# Antibody substitutions against a bacterial transposase

Target, a bacterial transposase: MKEERYHIALDKYDKNIVINALNNLRNRQIQEERPTEPVDELIDKVANAPTRKVKVVPCRCNEER

Starting antibody Fv, numbered sequentially along each chain: VH: EVQLVESGGGVVQPGGSLRLSCVASGFTFSNYAMNWVRQAPGKGLEWVAFVFVTGRTKYYAESVRGRFTISRDDSKNTVFLQMDSLRPEDTAIYYCAKEGIYSPDGYYINPLGHWGQGTLVTVSS VL: QSALTQPASVSGSPGQSITISCTGTSSDVGLDYKWSWYRQHPGEAPKAIIFDASKRPSGISNRFSGSKFGNTASLTISGLQAEDEADYYCAAYKFPKSVLFGGGTKVTVL

Backbone model:
């Protein structure tokens, strides 16, 4: 069975928010003497995510944002 | 007691290379990101480089990008700064600094909590 | 020039209060602009005295206080003492993990 993967696009501000939230969780884990390895790996994944320019998609007239 | 001891500074000609080391003790080194910060004689502080705990995520000041490489060896409690293509403006005292961890409610920015005493790098012809 | 602007010097008499300002040009970190302050005595390494704009690390006197408003951070030293004579640097986080320092303020105790 193939593993499902989720895809999202993050701009630089989204990326910063995610990394800061993960750092806060990591710091709490250290203070609670809990393992940090899964969070460390996720920080690396987000920090080193490849970039590409994305085309702006026209808004659908009846959708709220 | 947290201690950070830098070494490897010296005098080198422009275009030369140096490798700085910073040996850490008094804390669990593998839990903390490490930084290099420099201070030219009579000048202010300039952040140089950052390496995360895994050793894979690294960031550099624009002034050194492509010339300097930060790395860490957790088995030796040591962070390194490989400096290539050195220029006179790289002349400075180089400090290593440990990431600080404060209460969970207070730190989206990891301050530079502990600093070594520095090692002097002089780049002159 | 540094992107964070501090006065070059500030002076005060013993027992007085002084305030050092630090002004940045933008908030590149998204939600909050987080400030830290470092004190450096001559010939010594810098030491963190304020983080997250207003919080003190363990062992730092409550005579040191920090605040922020807009793109400006302030460090106040109350009850000024001779040992407060030093250089003081503000710093801010800049995306993704860099630290941006101010140019430094020399504090003189008269």
């Amino acid at each position: 069975m193939k593993e499902e993967r989720y895809h999202i696009a993050l701009d630089k501000y989204d990326k910063n928010i995610v990394i800061n939230a993960l750092n806060n969780l990591r710091n709490r884990q250290i203070q609670e003497e809990r393992p940090t390895e899964p969070v460390d790996e996720l920080i690396d994944k987000v920090a080193n995510a490849p970039t590409r320019k994305v085309k702006v998609v026209p808004c659908r007239c009846n959708e709220e944002r | 007691e947290v201690q950070l001891v830098e070494s490897g500074g010296g005098v080198v000609q422009p275009g030369g290379s140096l490798r700085l080391s910073c040996v850490a003790s008094g804390f669990t080194f593998s839990n903390y990101a490490m930084n290099w910060v420099r201070q030219a004689p009579g000048k202010g502080l300039e952040w140089v480089a950052f390496v995360f705990v895994t050793g894979r995520t690294k960031y550099y000041a624009e002034s050194v990008r492509g010339r300097f490489t930060i790395s860490r060896d957790d088995s030796k409690n040591t962070v390194f700064l490989q400096m290539d293509s050195l220029r006179p403006e790289d002349t400075a005292i180089y400090y290593c600094a440990k990431e600080g961890i404060y209460s969970p409610d207070g730190y989206y920015i990891n301050p530079l909590g502990h600093w070594g005493q520095g090692t002097l790098v002089t780049v002159s012809s | 020039q540094s992107a964070l602007t501090q006065p070059a010097s500030v002076s005060g008499s013993p027992g007085q209060s002084i305030t050092i300002s630090c002004t940045g040009t933008s908030s590149d970190v998204g939600l909050d602009y987080k400030w830290s302050w470092y004190r450096q005595h001559p010939g010594e390494a810098p030491k963190a005295i304020i983080f997250d704009a207003s919080k003190r690390p363990s062992g730092i006197s409550n005579r040191f206080s920090g605040s922020k408003f807009g793109n400006t951070a302030s460090l106040t030293i109350s009850g000024l003492q001779a040992e407060d004579e030093a250089d003081y640097y503000c710093a801010a986080y800049k995306f993704p993990k860099s630290v941006l320092f101010g140019g430094g303020t020399k504090v003189t105790v008269l």

All structures and binding effects here are predictions from computer models, not measurements.

## The heavy and light loops

What does heavy Phe52→Trp + heavy Tyr107→His do? Prediction: the antibody binds far worse. Phe52, in CDR-H2, packs against target Arg26, Asp40 and Ile43, while Tyr107, in CDR-H3, only grazes target Asn24, Asn27 and Arg28. Tryptophan may be too large for its niche, but the variant has no reliable pose to check. The starting antibody remains the working design.

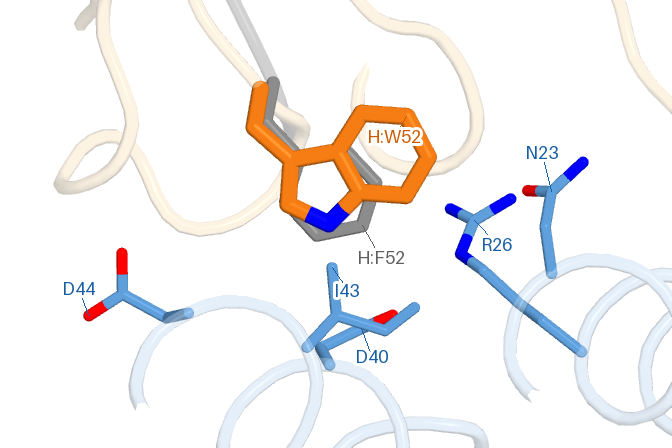
Heavy Phe52→Trp near target Arg26, Asp40 and Ile43, with the old side chain gray, the new one orange and target residues blue. Dashes in these pictures mark polar contacts in a single prediction; the text goes by what most predictions agree on, which may be fewer bonds.

How about light Asp28→Trp + light Leu31→Val, in CDR-L1? Prediction: this pair is expected to hurt badly. Neither original residue holds a steady target contact, and the variant cannot be placed with confidence. Contacts do not explain the result, though the loop's shape may be disturbed.

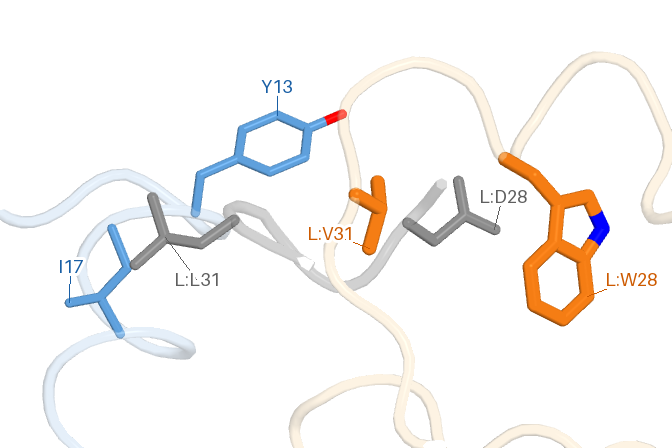
Light Asp28→Trp + light Leu31→Val, laid onto the earlier pose, with target Tyr13 and Ile17.

What happens with heavy Tyr107→His + light Tyr93→His? Prediction: binding is much worse. Tyr93, in CDR-L3, has no lasting contact to lose, and again no dependable pose emerges. His107 is common to two poor designs, which makes it suspect, but it never appears alone.

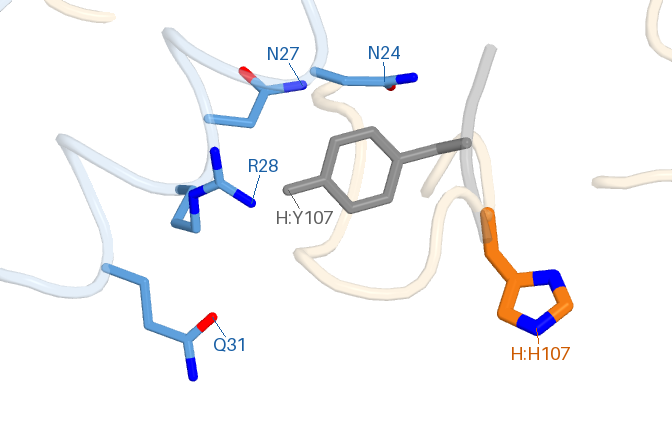
Heavy Tyr107→His beside target Asn24, Asn27, Arg28 and Gln31.

## Heavy loops along the target helices

What comes of heavy Tyr59→Asp + heavy Tyr107→Leu? Prediction: the design binds better. The pose shifts, and Leu107 packs against target Asn27, Ile30 and Gln31, with a backbone hydrogen bond to Gln31. Heavy Ile101 lets go of Asn27, and position 59, in CDR-H2, gives up a faint touch on target Ala47. Leucine plausibly suits the nonpolar Ile30, although either substitution could drive the gain. Both enter the working design.

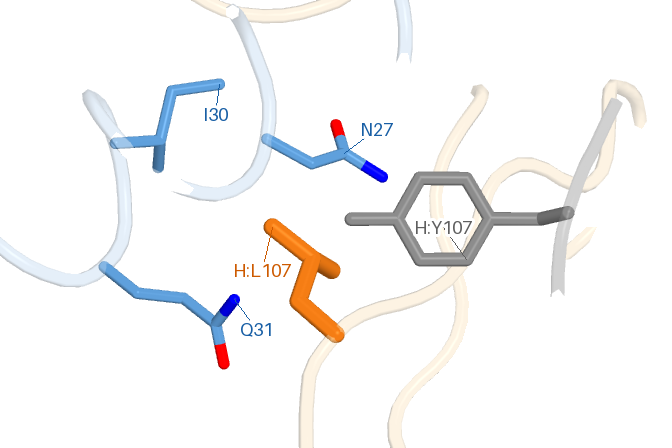
Heavy Tyr107→Leu with target Asn27, Ile30 and Gln31, the old binder laid onto the new pose.

Where does heavy Asn31→Ser + heavy Pro111→Ala lead? Prediction: the pair is expected to help. Ser31, in CDR-H1, keeps the backbone hydrogen bond to target Arg26 but loses asparagine's packing on Ile30. Position 111 has no steady contact either way, yet its loop, CDR-H3, rearranges: heavy Tyr108 takes over from Leu107, packing on target Asn27 and Ile30 and making the backbone bond to Gln31. Removing a rigid proline may permit this, or the smaller serine may leave room. Both substitutions are carried forward.

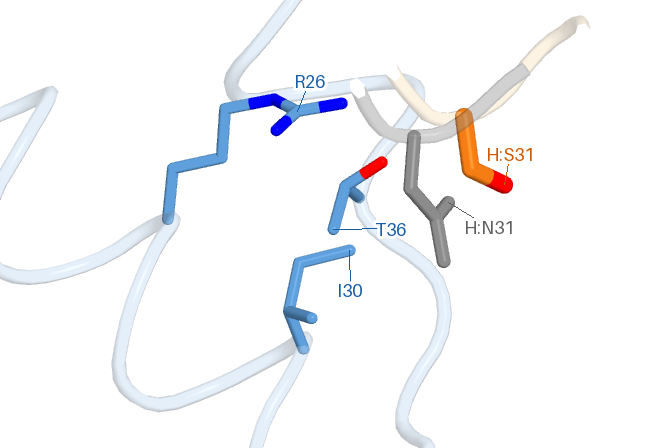
Heavy Asn31→Ser near target Arg26, Ile30 and Thr36.

Does heavy Arg56→Lys + light Trp35→Tyr matter? Prediction: binding stays about the same. Arg56, in CDR-H2, forms a salt bridge with target Asp44, whereas lysine simply rests against that residue. Light position 35 stays out of steady contact. The bridge seems dispensable, at least with a positive charge still nearby, and the working design is unchanged.

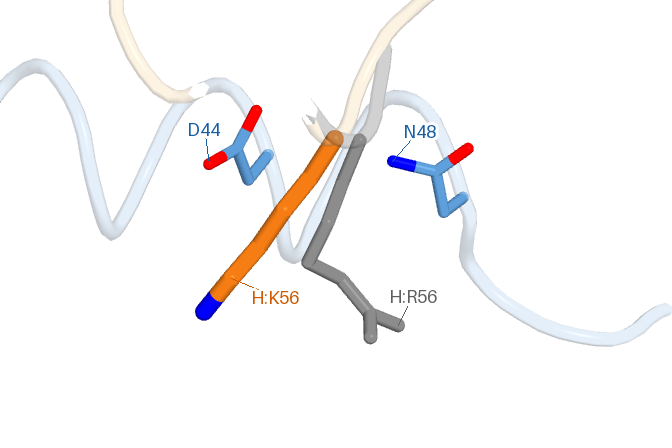
Heavy Arg56→Lys beside target Asp44 and Asn48.

What about heavy Thr57→Val + heavy Asn110→His? Prediction: a large loss of binding. Thr57, in CDR-H2, hydrogen-bonds to target Asp44 and Asn48, and Asn110, in CDR-H3, does so to target Asn23 and Asn27. Valine has threonine's shape without its hydroxyl, and histidine replaces a compact amide with a ring. Both polar anchors may suffer, but no trustworthy pose is available to show it.

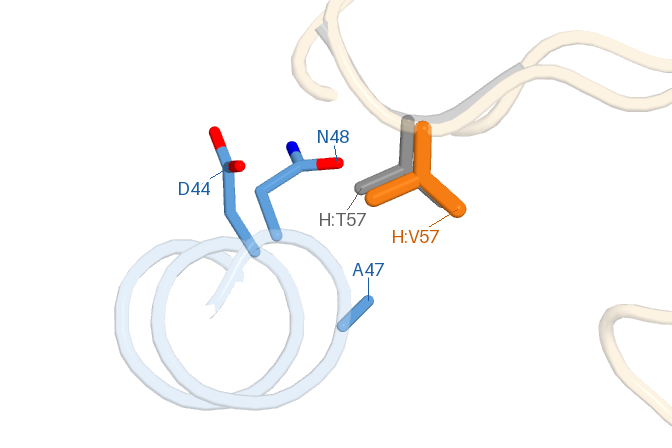
Heavy Thr57→Val near target Asp44, Ala47 and Asn48.

How does heavy Gly106→Tyr + heavy Asn110→Tyr fare? Prediction: it binds far worse. Position 106 only brushes target Gln31, before and after. Tyr110 keeps a hydrogen bond to target Asn23 but not Asn27. As the pose shifts, heavy Val53 gains packing on target Arg26, and heavy Leu107 on Asn27 and Gln31. However, heavy Tyr32 and Tyr108 both leave target Ile30, and Tyr108 also leaves Asn27. The added bulk probably unseats CDR-H3.

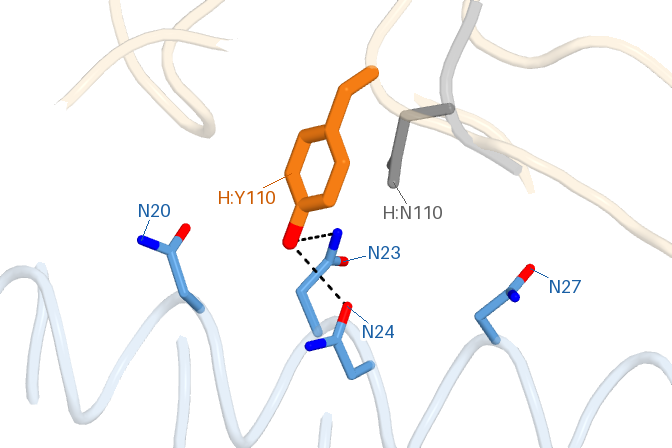
Heavy Asn110→Tyr among target Asn20, Asn23, Asn24 and Asn27.

## CDR-H1 and CDR-L3

What is the effect of heavy Ser31→Lys + light Ser98→Glu? Prediction: binding hardly changes. Lys31 retains the backbone bond to target Arg26, packs on Ile30 and reaches Glu37 for a salt bridge. Light position 98 makes no steady contact in either form. An exposed salt bridge may barely repay the cost of shedding water and restraining a flexible side chain. The working design keeps both serines.

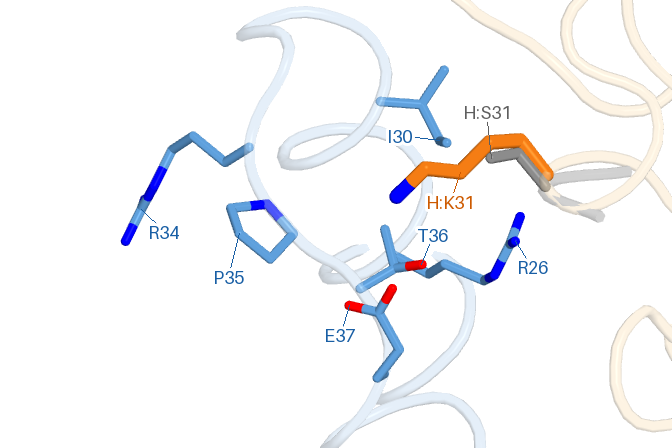
Heavy Ser31→Lys with target Arg26, Ile30 and Glu37.

## CDR-H2 and CDR-H3

What follows from heavy Thr54→Leu + heavy Thr57→Ser? Prediction: these substitutions are expected to hurt. Thr54 packs on target Asp40 and Asp44 and hydrogen-bonds to Asp44. Leucine loses that bond and lies against Asp40 and Glu41, putting hydrocarbon beside acidic groups. Heavy Tyr32 also slips off target Ile30. Since Ser57 preserves the bonds to target Asp44 and Asn48, position 54 is the likelier cause.

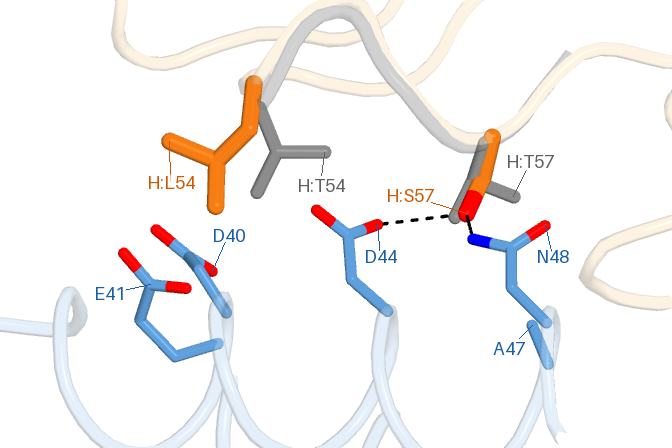
Heavy Thr54→Leu + heavy Thr57→Ser along target Asp40, Glu41, Asp44 and Asn48.

How does the antibody respond to heavy Leu107→Gly + heavy Tyr108→Asp? Prediction: it binds worse. Tyr108 covers target Asn27, Ile30 and Gln31, while aspartate scarcely reaches Asn27. Gly107 picks up the backbone bond to Gln31, and heavy Asn110 loses its bond to Asn27. Elsewhere, heavy Glu99 forms a salt bridge with target Arg26, and heavy Tyr102 bonds to Asn27 and packs on Ile30. These gains apparently cannot offset the lost ring and a looser loop.

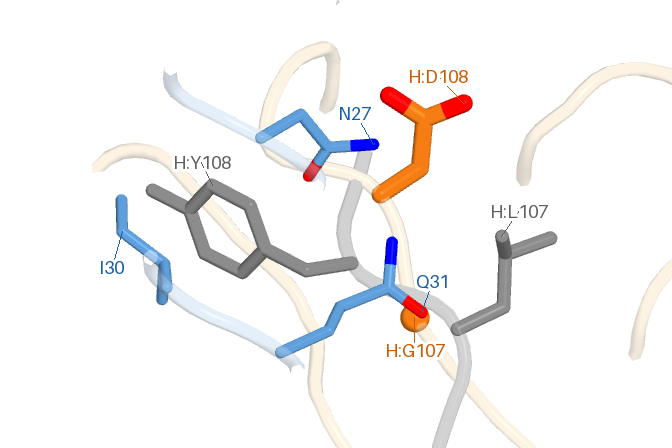
Heavy Leu107→Gly + heavy Tyr108→Asp facing target Asn27, Ile30 and Gln31.

What does heavy Phe52→Tyr + heavy Thr57→Met bring? Prediction: worse binding. Tyr52 still packs on target Asp40 and Ile43, trades packing on Arg26 for a hydrogen bond, and bonds to Asp40 too. Met57 leans on target Ala47 but abandons the bonds to Asp44 and Asn48. That loss is a plausible cause, though the tyrosine may contribute.

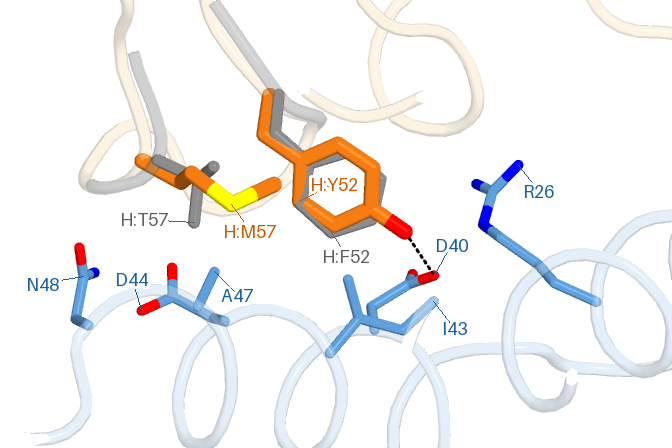
Heavy Phe52→Tyr + heavy Thr57→Met with target Arg26, Asp40, Ile43, Asp44, Ala47 and Asn48.

## Heavy loops paired with light loops

What happens under heavy Ser31→Tyr + light Lys94→Ala? Prediction: the design binds much worse. Tyr31 holds the backbone bond to target Arg26 and packs on Ile30 and Thr36. Meanwhile, heavy Tyr32 and Tyr108 lose Ile30, and heavy Phe52 loses Arg26. In CDR-L3, alanine drops Lys94's packing on target Asn16. A rigid ring at 31 may displace its neighbors in a way the flexible lysine avoids.

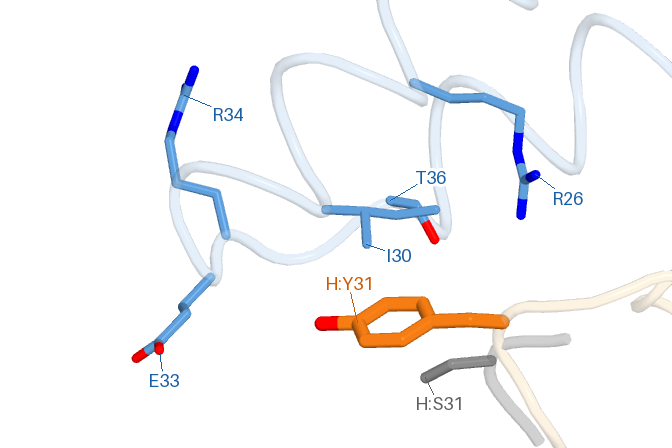
Heavy Ser31→Tyr near target Arg26, Ile30 and Thr36.

And heavy Thr54→Gly + light Phe95→His? Prediction: this combination is expected to hurt. Glycine gives up Thr54's hold on target Asp40 and Asp44. Phe95, in CDR-L3, packs against target Ile19, Asn23 and Ile43, whereas histidine keeps only Asn23, adding a hydrogen bond there. Light Lys34 gains a bond to target Asn24. The polar ring seems a poor match for the isoleucines, but either substitution could explain the decline.

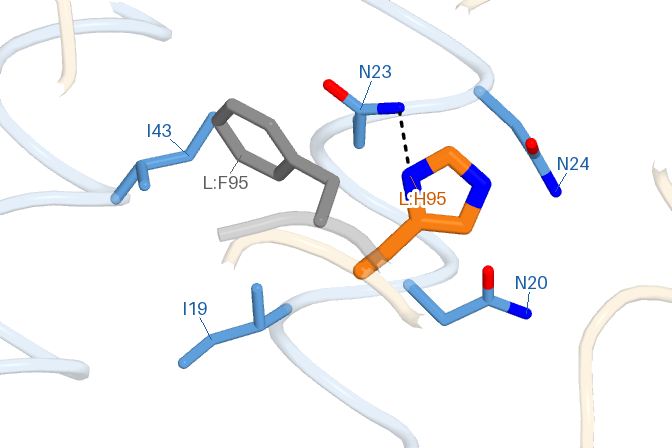
Light Phe95→His among target Ile19, Asn23 and Ile43.

What changes with heavy Leu107→Tyr + light Lys94→Gly? Prediction: binding is roughly level. Either residue at 107 just skims target Gln31, so leucine seems to matter little in this loop arrangement. Gly94 loses the contact with target Asn16 at no evident cost, which points toward Tyr31 as the trouble in the earlier Ala94 design. Neither substitution is kept.

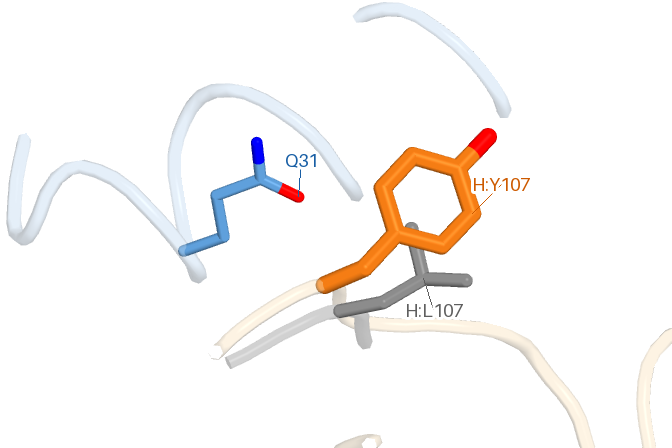
Heavy Leu107→Tyr beside target Gln31.

What does heavy Tyr102→Phe + light Lys34→Gly do? Prediction: no real change in binding. Without its hydroxyl, the CDR-H3 ring at 102 goes from grazing target Ile30 to packing on it. In CDR-L1, glycine removes Lys34's glancing contacts with target Asn20, Asn23 and Asn24. The effects may be small or may cancel, and the working design stands.

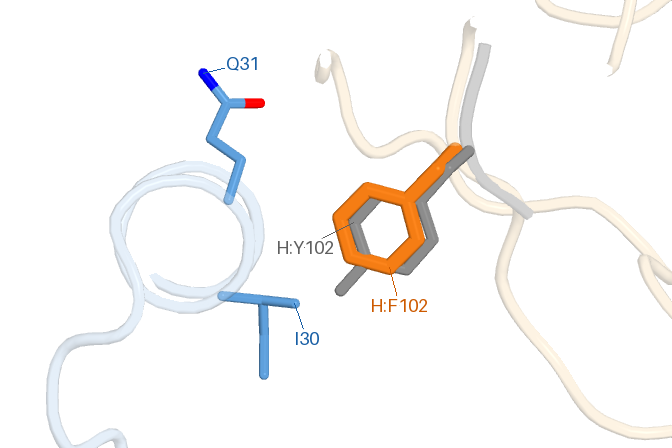
Heavy Tyr102→Phe near target Ile30 and Gln31.

## What this target wants

The best design carries Asn31→Ser + Tyr59→Asp + Tyr107→Leu + Pro111→Ala, all in the heavy chain. It has a confidently modelled interface and is predicted to bind far better than the start.

Its sequence: VH: EVQLVESGGGVVQPGGSLRLSCVASGFTFSSYAMNWVRQAPGKGLEWVAFVFVTGRTKDYAESVRGRFTISRDDSKNTVFLQMDSLRPEDTAIYYCAKEGIYSPDGLYINALGHWGQGTLVTVSS VL: QSALTQPASVSGSPGQSITISCTGTSSDVGLDYKWSWYRQHPGEAPKAIIFDASKRPSGISNRFSGSKFGNTASLTISGLQAEDEADYYCAAYKFPKSVLFGGGTKVTVL

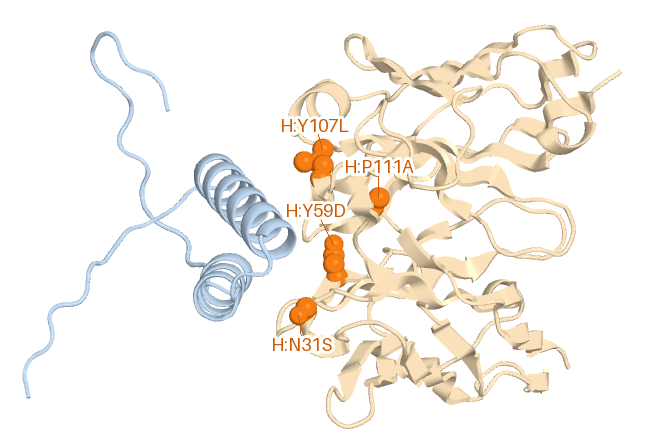
The whole final complex, with the target pale blue, the binder pale orange and side chains that differ from the start as orange spheres.

The predictions favor aromatic rings over the target's nonpolar patches: heavy Tyr32 and Tyr108 on Ile30, heavy Phe52 against Arg26 and Ile43, and light Phe95 on Ile19 and Ile43, with light Pro96 also on Ile19.

They also favor compact hydrogen-bonding side chains. Heavy Thr54 serves target Asp44, heavy Thr57 spans Asp44 and Asn48 (serine makes the same bonds), and heavy Asn110 links Asn23 and Asn27. Heavy position 31 bonds to target Arg26 through its backbone and accommodates serine or lysine. There appears to be some freedom at heavy 56 and 102 and light 34 and 94, and leucine or tyrosine will do at heavy 107.

Because the substitutions come in pairs, the cautions are inferences. The predictions argue against losing the hydroxyls at heavy 54 and 57, placing rings at heavy 31 or 110, enlarging heavy Phe52, and putting histidine at heavy 107 or light 95 or aspartate at heavy 108. Even residues without steady contacts, such as light Asp28 and Leu31, deserve care, and a new contact is worth little if it displaces established ones.